A leucine at the end of a helix, with a pair of alanines close by, is the landmark of this site on ribosomal RNA small subunit methyltransferase I from Eubacteriales. The binder is an 88-residue helical miniprotein. All structures and changes in binding described here come from computation, and none has been checked by experiment.

Target sequence: MPGTLYLVSTPIGNDGDITLRAIKTLSDVDFIACEHIKAANVLLRRLSIEKPIIECFGSNRLQITKQIMTRLNQGESCALISDAGSPAIADPGEYYVRACLALGIRVVSVPGPCAAIAALTVSGLQTGRFTFEGFLSKAKKSRYEHLEGLKNERRTMIFYEVSRKLKATIADMSDAFGDRKVIILRDLTKPGEDCFSTTLFNAKSKYDKPAKGEYVLVVEGYTD

Starting binder: GKDRELLREFKEFLRENGITLKEFLRSFNSGRDDDPFDLLIAFLAEQMPGADPDDEEDRKRFREAFDRMLDALDEQLEEDEEDEEDER

The two are predicted to dock like this:
């Protein structure tokens, strides 16, 4: 009988957000697959968990896939974690999930923190239908095509961004969408977290030199 | 052996999809692109026509074929990397 792959959500900035089920799962699996081993070690040390760890992000995906899948096929259990939040959301976990499903290996969600959902729920924008757009491409053509494709999107749109690109992203969104309500959240769940409700046009001056941090933008969809 | 035969059939499958094995290995190993992974899964499904996804023996054979294919691809990647180093 093959083993089980657990997708384990982890904190995005506040250690108190780890679930009891996440702690138990990480303690009980045979090994942990992680995005970056330094981030995983910080988390596991705080939880007093010792487990074999495989770093599954990087250039040697074939060999890493072979290691993980061979152990799962032999009946071992694996917990997949990203650096923060819910694995397979804006990270490499999606293809391990597809591989496991194709091979008949059980996949189990251990739910928990997700920055996109946390931002959406406090945004004041509609939550019944939304898109998750992730990070925009570094390539100018791809960024333009992505944003232009969303010009008439009626659902609330969620983007991730880093401080150094935030100014450019707000400008590009203003050009593509025109003026929209936007909620800009920085460092969600951390002591210095910030939530600023504004419009894309007003945001240009506010974020000319944005504070360092990790950002989520929740952008109002198109209205007639 | 069986692994060589399976790899030869995979090369033909890739050719029918307009891809060389070398391109497949580079794309699979270097990025987050999932198309090469999906091609591997599709190929293995074609190798087992009539397999019942709910039958444990068929699922076991599929997992074993997947493992053998990963081994063969990994060996091919090591051979290609060694050939490139020798050419320098």
């Amino acid at each position: 009988m093959p083993g089980t792959l657990y997708l384990v959500s982890t904190p995005i900035g506040n250690d108190g957000d780890i679930t009891l089920r996440a702690i138990k799962t990480l303690s009980d699996v045979d090994f942990i697959a992680c995005e970056h081993i330094k981030a995983a070690n910080v988390l596991l040390r705080r939880l007093s968990i010792e487990k074999p760890i495989i770093e599954c992000f990087g250039s040697n995906r074939l060999q890493i896939t072979k290691q993980i899948m061979t152990r799962l096929n032999q009946g071992e259990s694996c917990a997949l974690i990203s650096d923060a939040g819910s694995p397979a959301i804006a990270d490499p976990g999606e293809y391990y999930v597809r591989a496991c499903l194709a091979l008949g290996i059980r996949v189990v969600s251990v739910p928990g923190p997700c920055a996109a959902i946390a931002a959406l729920t406090v945004s004041g924008l509609q939550t019944g239908r939304f898109t998750f757009e992730g990070f925009l491409s570094k390539a100018k053509k791809s960024r333009y095509e992505h944003l232009e494709g969303l010009k008439n999107e009626r659902r609330t749109m969620i983007f991730y961004e880093v401080s150094r690109k935030l100014k450019a992203t707000i400008a590009d969104m203003s050009d593509a969408f025109g003026d929209r309500k936007v909620i800009i959240l920085r460092d969600l769940t951390k002591p210095g977290e910030d939530c600023f409700s504004t419009t894309l046009f007003n945001a240009k001056s506010k974020y000319d030199k944005p504070a360092k941090g990790e950002y989520v933008l929740v952008v109002e969809g198109y209205t007639d | 052996g069986k692994d060589r035969e399976l790899l030869r059939e995979f090369k033909e499958f890739l050719r029918e999809n307009g891809i060389t094995l070398k391109e497949f290995l580079r794309s699979f190993n270097s990025g987050r692109d999932d198309d090469p992974f999906d091609l591997l899964i599709a190929f293995l499904a074609e190798q087992m026509p009539g397999a019942d996804p709910d039958d444990e023996e068929d699922r076991k054979r599929f997992r074993e074929a997947f493992d053998r294919m990963l081994d063969a691809l990994d060996e091919q990647l090591e051979e290609d990397e060694e050939d490139e180093e020798d050419e320098r």

Round 1 puts phenylalanine in place of the binder's Ile41 and glutamine in place of its Asp67, and predicted binding is improved. The starting binder has no reliable placement, but this one settles on the target. Phe41, on helix 3, rests against the target's Ala99, Ala102 and Leu103, while Gln67, on helix 4, hydrogen-bonds to the target's Thr70 and Asn73. Either substitution could be responsible, and both enter the working design.

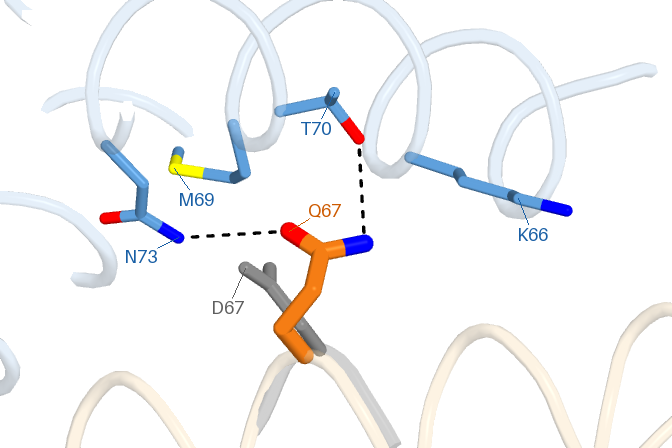
Glutamine in place of Asp67 near the target's Thr70 and Asn73, with the old side chain gray, the new one orange and target residues blue. Each close-up shows one of several predicted models, with close polar atoms joined by dashes; the description keeps to bonds found in a majority of the models.

In round 2, tyrosine in place of Gln67 is predicted to bind worse. The hydrogen bonds to the target's Thr70 and Asn73 give way to an uncertain pose, perhaps because a rigid ring fits poorly against that helix. Gln67 stays.

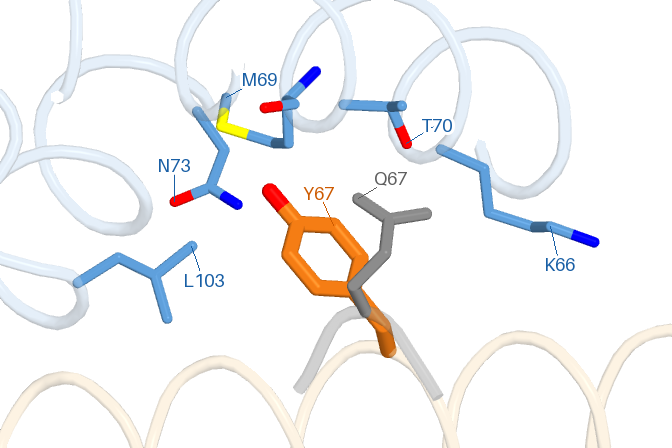
Tyrosine in place of Gln67, beside the target's Met69, Thr70 and Asn73.

Round 3 combines lysine in place of Phe28 with glycine in place of Phe37, and computed binding goes down sharply. Phe28, on helix 2, had touched the target's Leu62, and Phe37 had covered its Thr65, Tyr95 and Ala99. With both rings gone there is no dependable pose, though their shares of the loss cannot be separated. Neither substitution is kept.

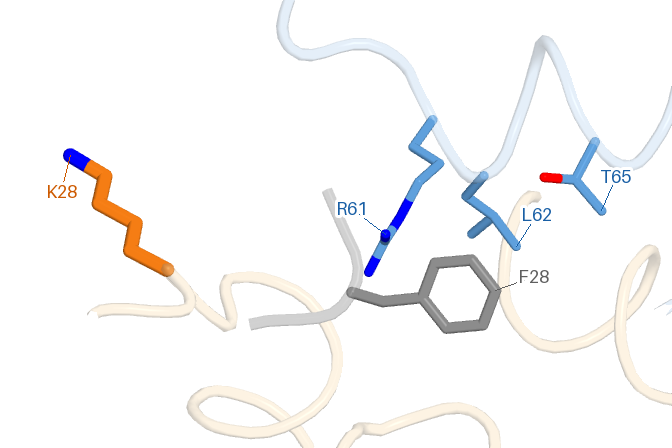
Lysine in place of Phe28, laid onto the earlier pose by the target's Arg61, Leu62 and Thr65.

Glutamine in place of Arg63, in round 4, is predicted to be severely damaging. The arginine lies against the target's Pro2, Asn73, Leu103 and Ile105 and hydrogen-bonds to the backbone of Leu103. Glutamine, shorter and uncharged, probably cannot do both jobs, and the binder loses its defined placement. Arg63 remains.

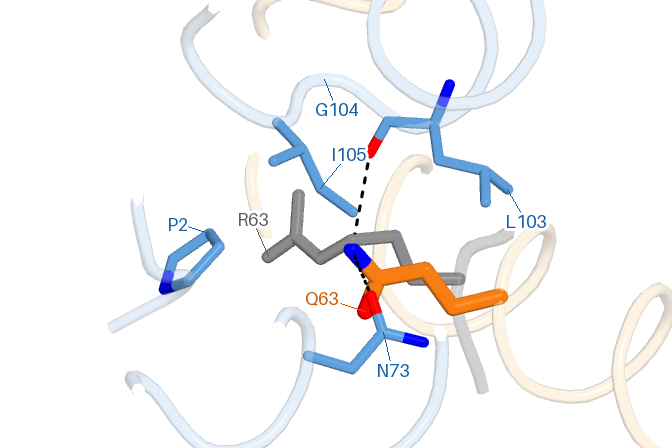
Glutamine in place of Arg63, among the target's Pro2, Asn73, Leu103 and Ile105.

Round 5 tries tyrosine in place of Arg59, and predicted binding is essentially unchanged. The arginine only grazes the target's Leu103 and Gly104. The ring sits more fully against them, yet brings no clear benefit, so the working design keeps arginine.

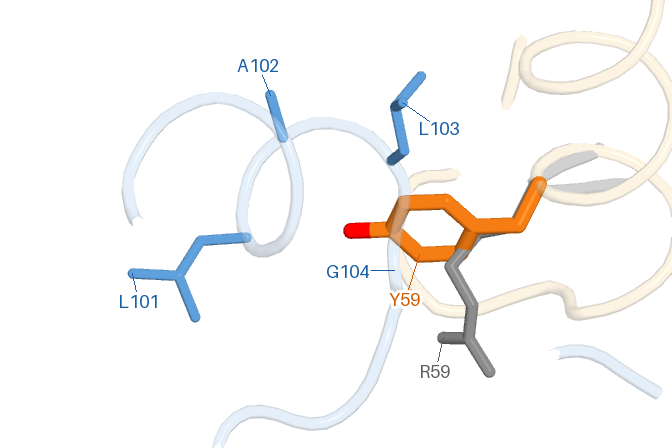
Tyrosine in place of Arg59, next to the target's Leu103 and Gly104.

With aspartate in place of Phe66 in round 6, predicted binding is reduced. The phenylalanine had leaned on the target's Leu103, and the variant finds no convincing pose. A small charged group is probably a poor partner for that nonpolar surface, and it is not adopted.

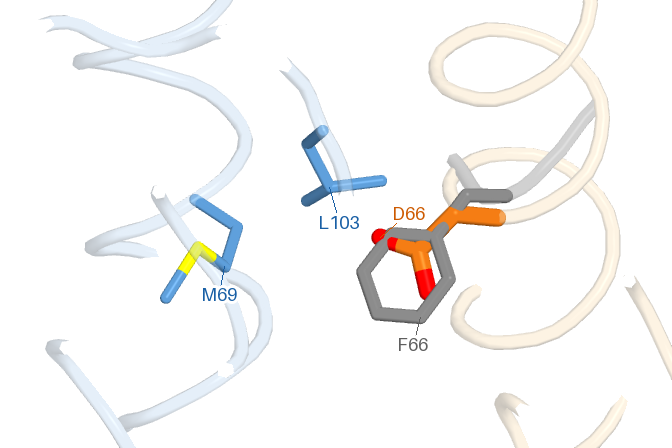
Aspartate in place of Phe66, facing the target's Met69 and Leu103.

Round 7 brings glutamine in place of Asn29, serine in place of Arg63 and proline in place of Leu73, and the variant is predicted to bind far worse. Asn29 had hydrogen-bonded to the backbone of the target's Arg61 and Leu62, and the binder's Leu73 had touched that same Leu62. Losing Arg63 may be enough to explain the unresolved pose, given round 4, but proline could also distort helix 4. All three are discarded.

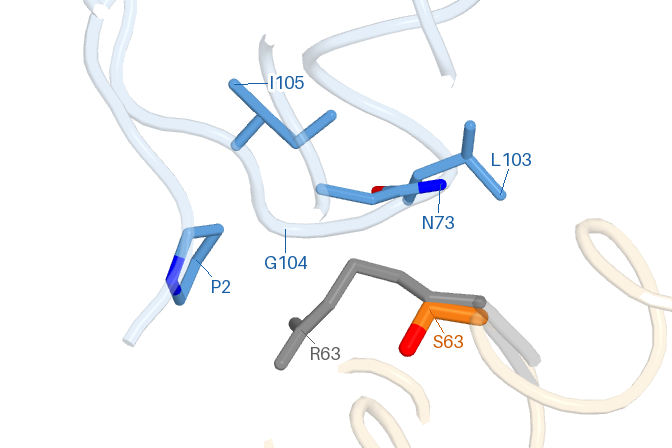
Serine in place of Arg63, laid onto the earlier pose near the target's Pro2, Asn73, Leu103 and Ile105.

In round 8, valine in place of Asn29 and tyrosine in place of Leu73 send computed binding steeply down. No reliable pose emerges, even with Arg63 intact. Valine cannot reproduce the asparagine's side-chain hydrogen bonds, and tyrosine may crowd the target's Leu62. Either could be at fault, and both are dropped.

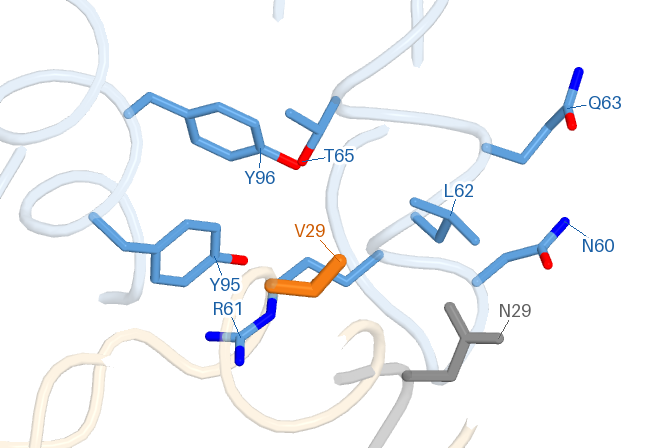
Valine in place of Asn29, laid onto the earlier pose by the target's Asn60, Arg61 and Leu62.

Glutamine in place of Phe37, in round 9, is predicted to be advantageous. It gives up the ring's contact with the target's Thr65 but still lies against Tyr95 and Ala99, and it hydrogen-bonds to both the side chain and backbone of Tyr95. This spot appears to suit a residue that offers polar bonds as well as packing. Gln37 joins the working design.

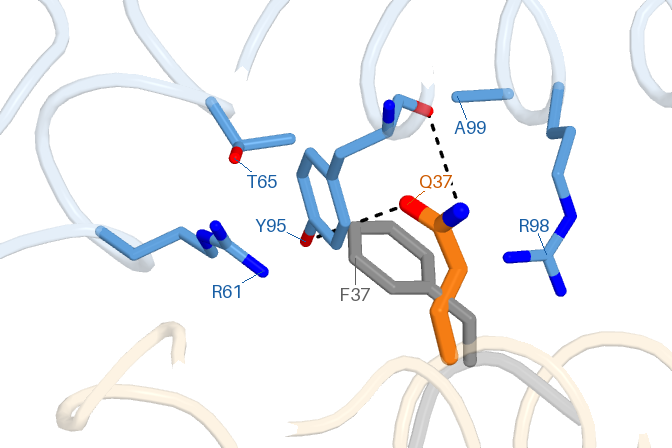
Glutamine in place of Phe37, with the target's Thr65, Tyr95 and Ala99.

Round 10 pairs leucine in place of Phe28 with proline in place of Asp74, and predicted binding is greatly reduced. Leucine still meets the target's Leu62 and Tyr95 but no longer its Arg61. Proline forfeits a salt bridge to the target's Lys66 and may bend helix 4. The binder's Glu75 picks up that lysine, while Arg63 slips off the target's Asn73. The loss cannot be assigned to either substitution, and neither is retained.

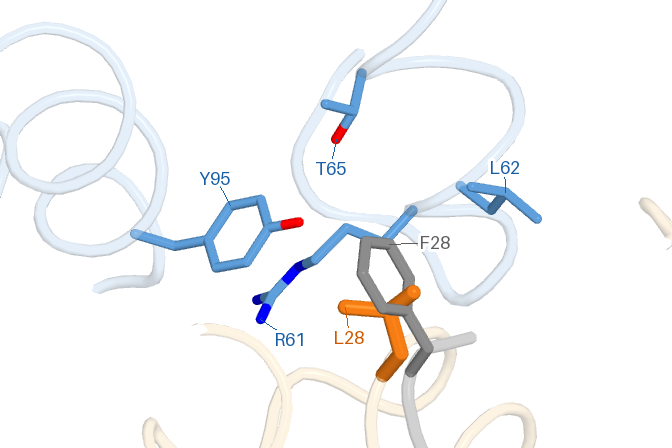
Leucine in place of Phe28, near the target's Arg61, Leu62 and Tyr95.

For glutamate in place of Leu70, in round 11, computed binding goes down heavily. The leucine fits against the target's Thr65 and Lys66, and without it the pose is undetermined. Despite the nearby lysine, the position seems to need nonpolar packing more than an opposite charge. Leu70 stays.

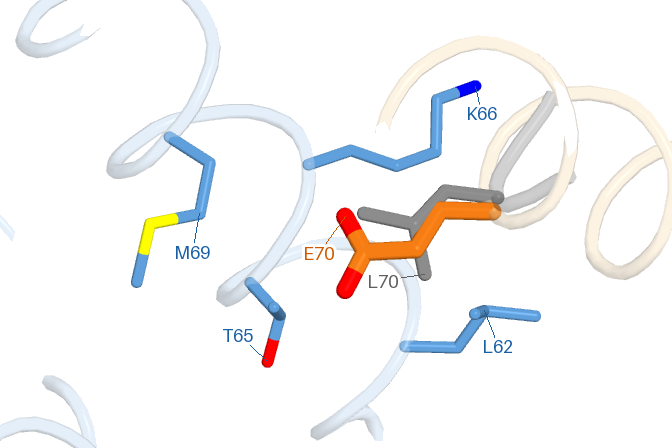
Glutamate in place of Leu70, laid onto the earlier pose against the target's Thr65 and Lys66.

Round 12 puts methionine in place of Arg59, and the binder is predicted to bind better. The arginine by now just brushes the target's Gly104, whereas methionine settles on its Leu103. Tyrosine also reached that leucine without a gain, so the contacts alone do not explain the difference, although a flexible nonpolar chain may fit more easily. Met59 is carried forward.

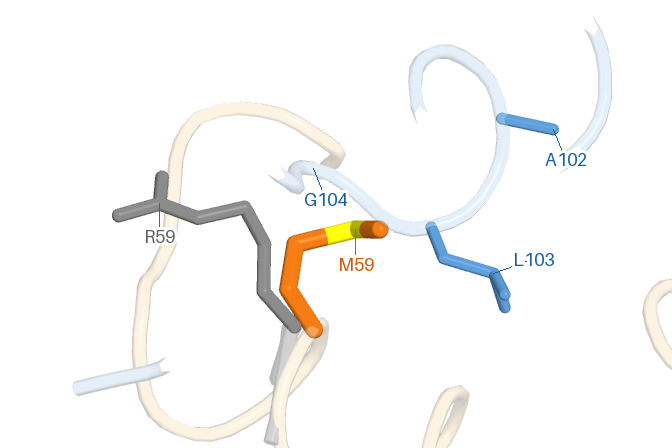
Methionine in place of Arg59, beside the target's Ala102, Leu103 and Gly104.

With leucine in place of Gln67 in round 13, computed binding goes up. Hydrogen bonds to the target's Thr70 and Asn73 are exchanged for packing on its Met69, Thr70 and Asn73. The binder's Arg63 gains a hydrogen bond to Asn73, and its Asp35 replaces Asp34 as the partner of the target's Arg98. Taken with round 2, this suggests that a medium-sized side chain suits position 67 and need not be polar. The working design takes Leu67.

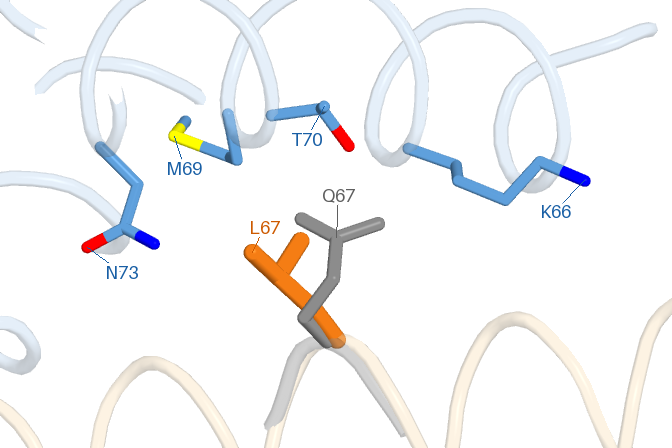
Leucine in place of Gln67, against the target's Met69, Thr70 and Asn73.

Asparagine in place of Asp71, in round 14, is predicted to be tolerated, with no clear change in binding. A salt bridge to the target's Lys66 becomes a hydrogen bond, so a neutral polar partner seems to serve about equally well. Asp71 is left as it is.

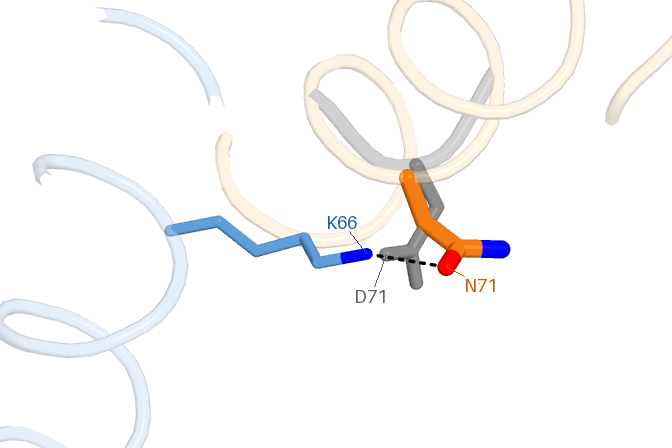
Asparagine in place of Asp71, next to the target's Lys66.

Round 15 tries methionine in place of Arg63, which is predicted to bind much worse. Methionine still touches the target's Asn73, Leu103 and Ile105, but loses Pro2 and the hydrogen bonds to Asn73 and the Leu103 backbone. The binder's Leu67 also parts from Asn73. Since polar glutamine fares badly too, the position probably needs arginine's reach and hydrogen-bonding tip together. Arg63 is retained.

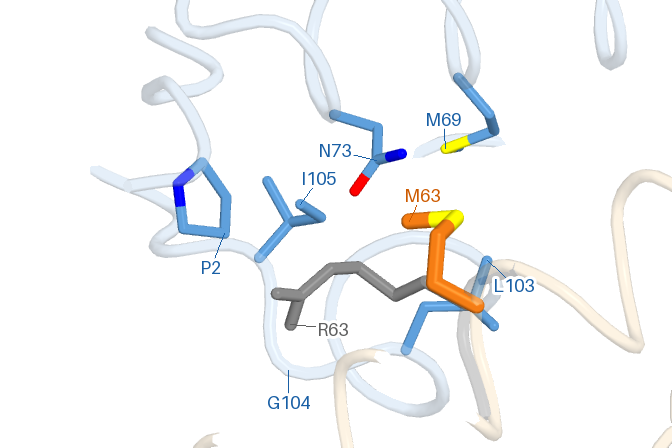
Methionine in place of Arg63, among the target's Pro2, Asn73, Leu103 and Ile105.

Round 16 introduces tyrosine in place of Ser30, tyrosine in place of Phe66 and alanine in place of Glu85, and predicted binding is improved. Tyr30 reaches the target's Ser59, where the serine had no lasting contact. Tyr66 keeps the target's Met69 and Leu103 but leaves Thr65, and position 85 stays clear of the interface. The binder's Phe28, Asn29 and Asp33 gain backbone hydrogen bonds with the target's Arg61, while the Asp35 salt bridge is lost. No substitution can be credited alone, and all three are kept.

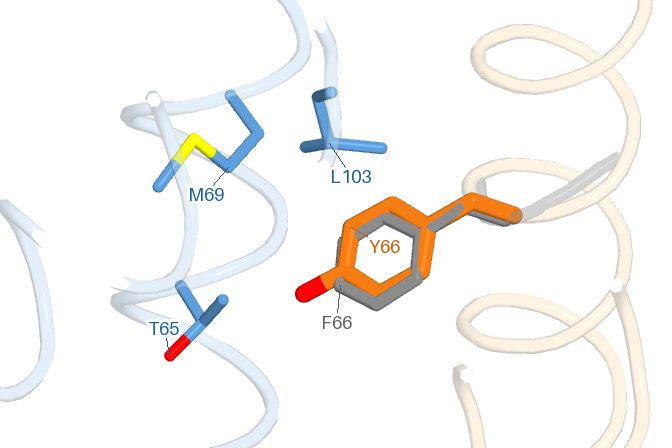
Tyrosine in place of Phe66, near the target's Thr65, Met69 and Leu103.

The round 16 design is the best overall, with a confidently modelled interface and far better predicted binding than the start.

Final binder: GKDRELLREFKEFLRENGITLKEFLRSFNYGRDDDPQDLLFAFLAEQMPGADPDDEEDMKRFREAYLRMLDALDEQLEEDEEDEADER

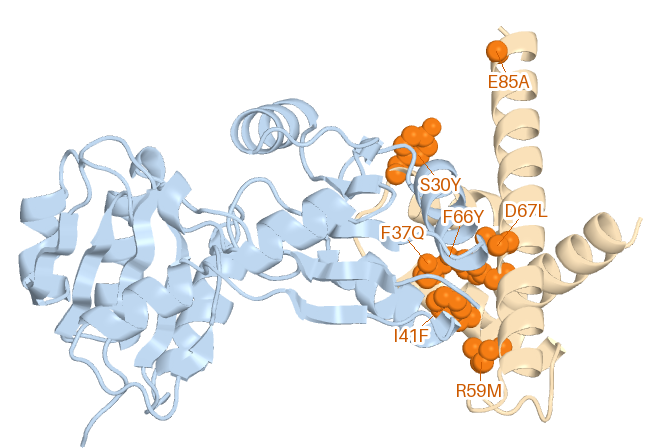
The whole final complex, with the target pale blue, the binder pale orange and side chains that differ from the start as orange spheres.

For this target, the predictions favor surrounding its Leu103 with nonpolar surface, supplied here by the binder's Phe41, Met59, Phe62 and an aromatic ring at 66. They favor arginine at binder position 63, bonding to the target's Asn73 and Leu103 backbone, and leucines at 67 and 70 along the target helix from Thr65 to Asn73. Glutamine at 37 suits the target's Tyr95, and either aspartate or asparagine at 71 suits its Lys66. The binder's Phe28 and Asn29 hold the target's Arg61 and Leu62 and look worth preserving, though neither is varied alone. The predictions argue against replacing Arg63, against acidic side chains at 66 or 70, against tyrosine at 67 and, less certainly, against proline within helix 4.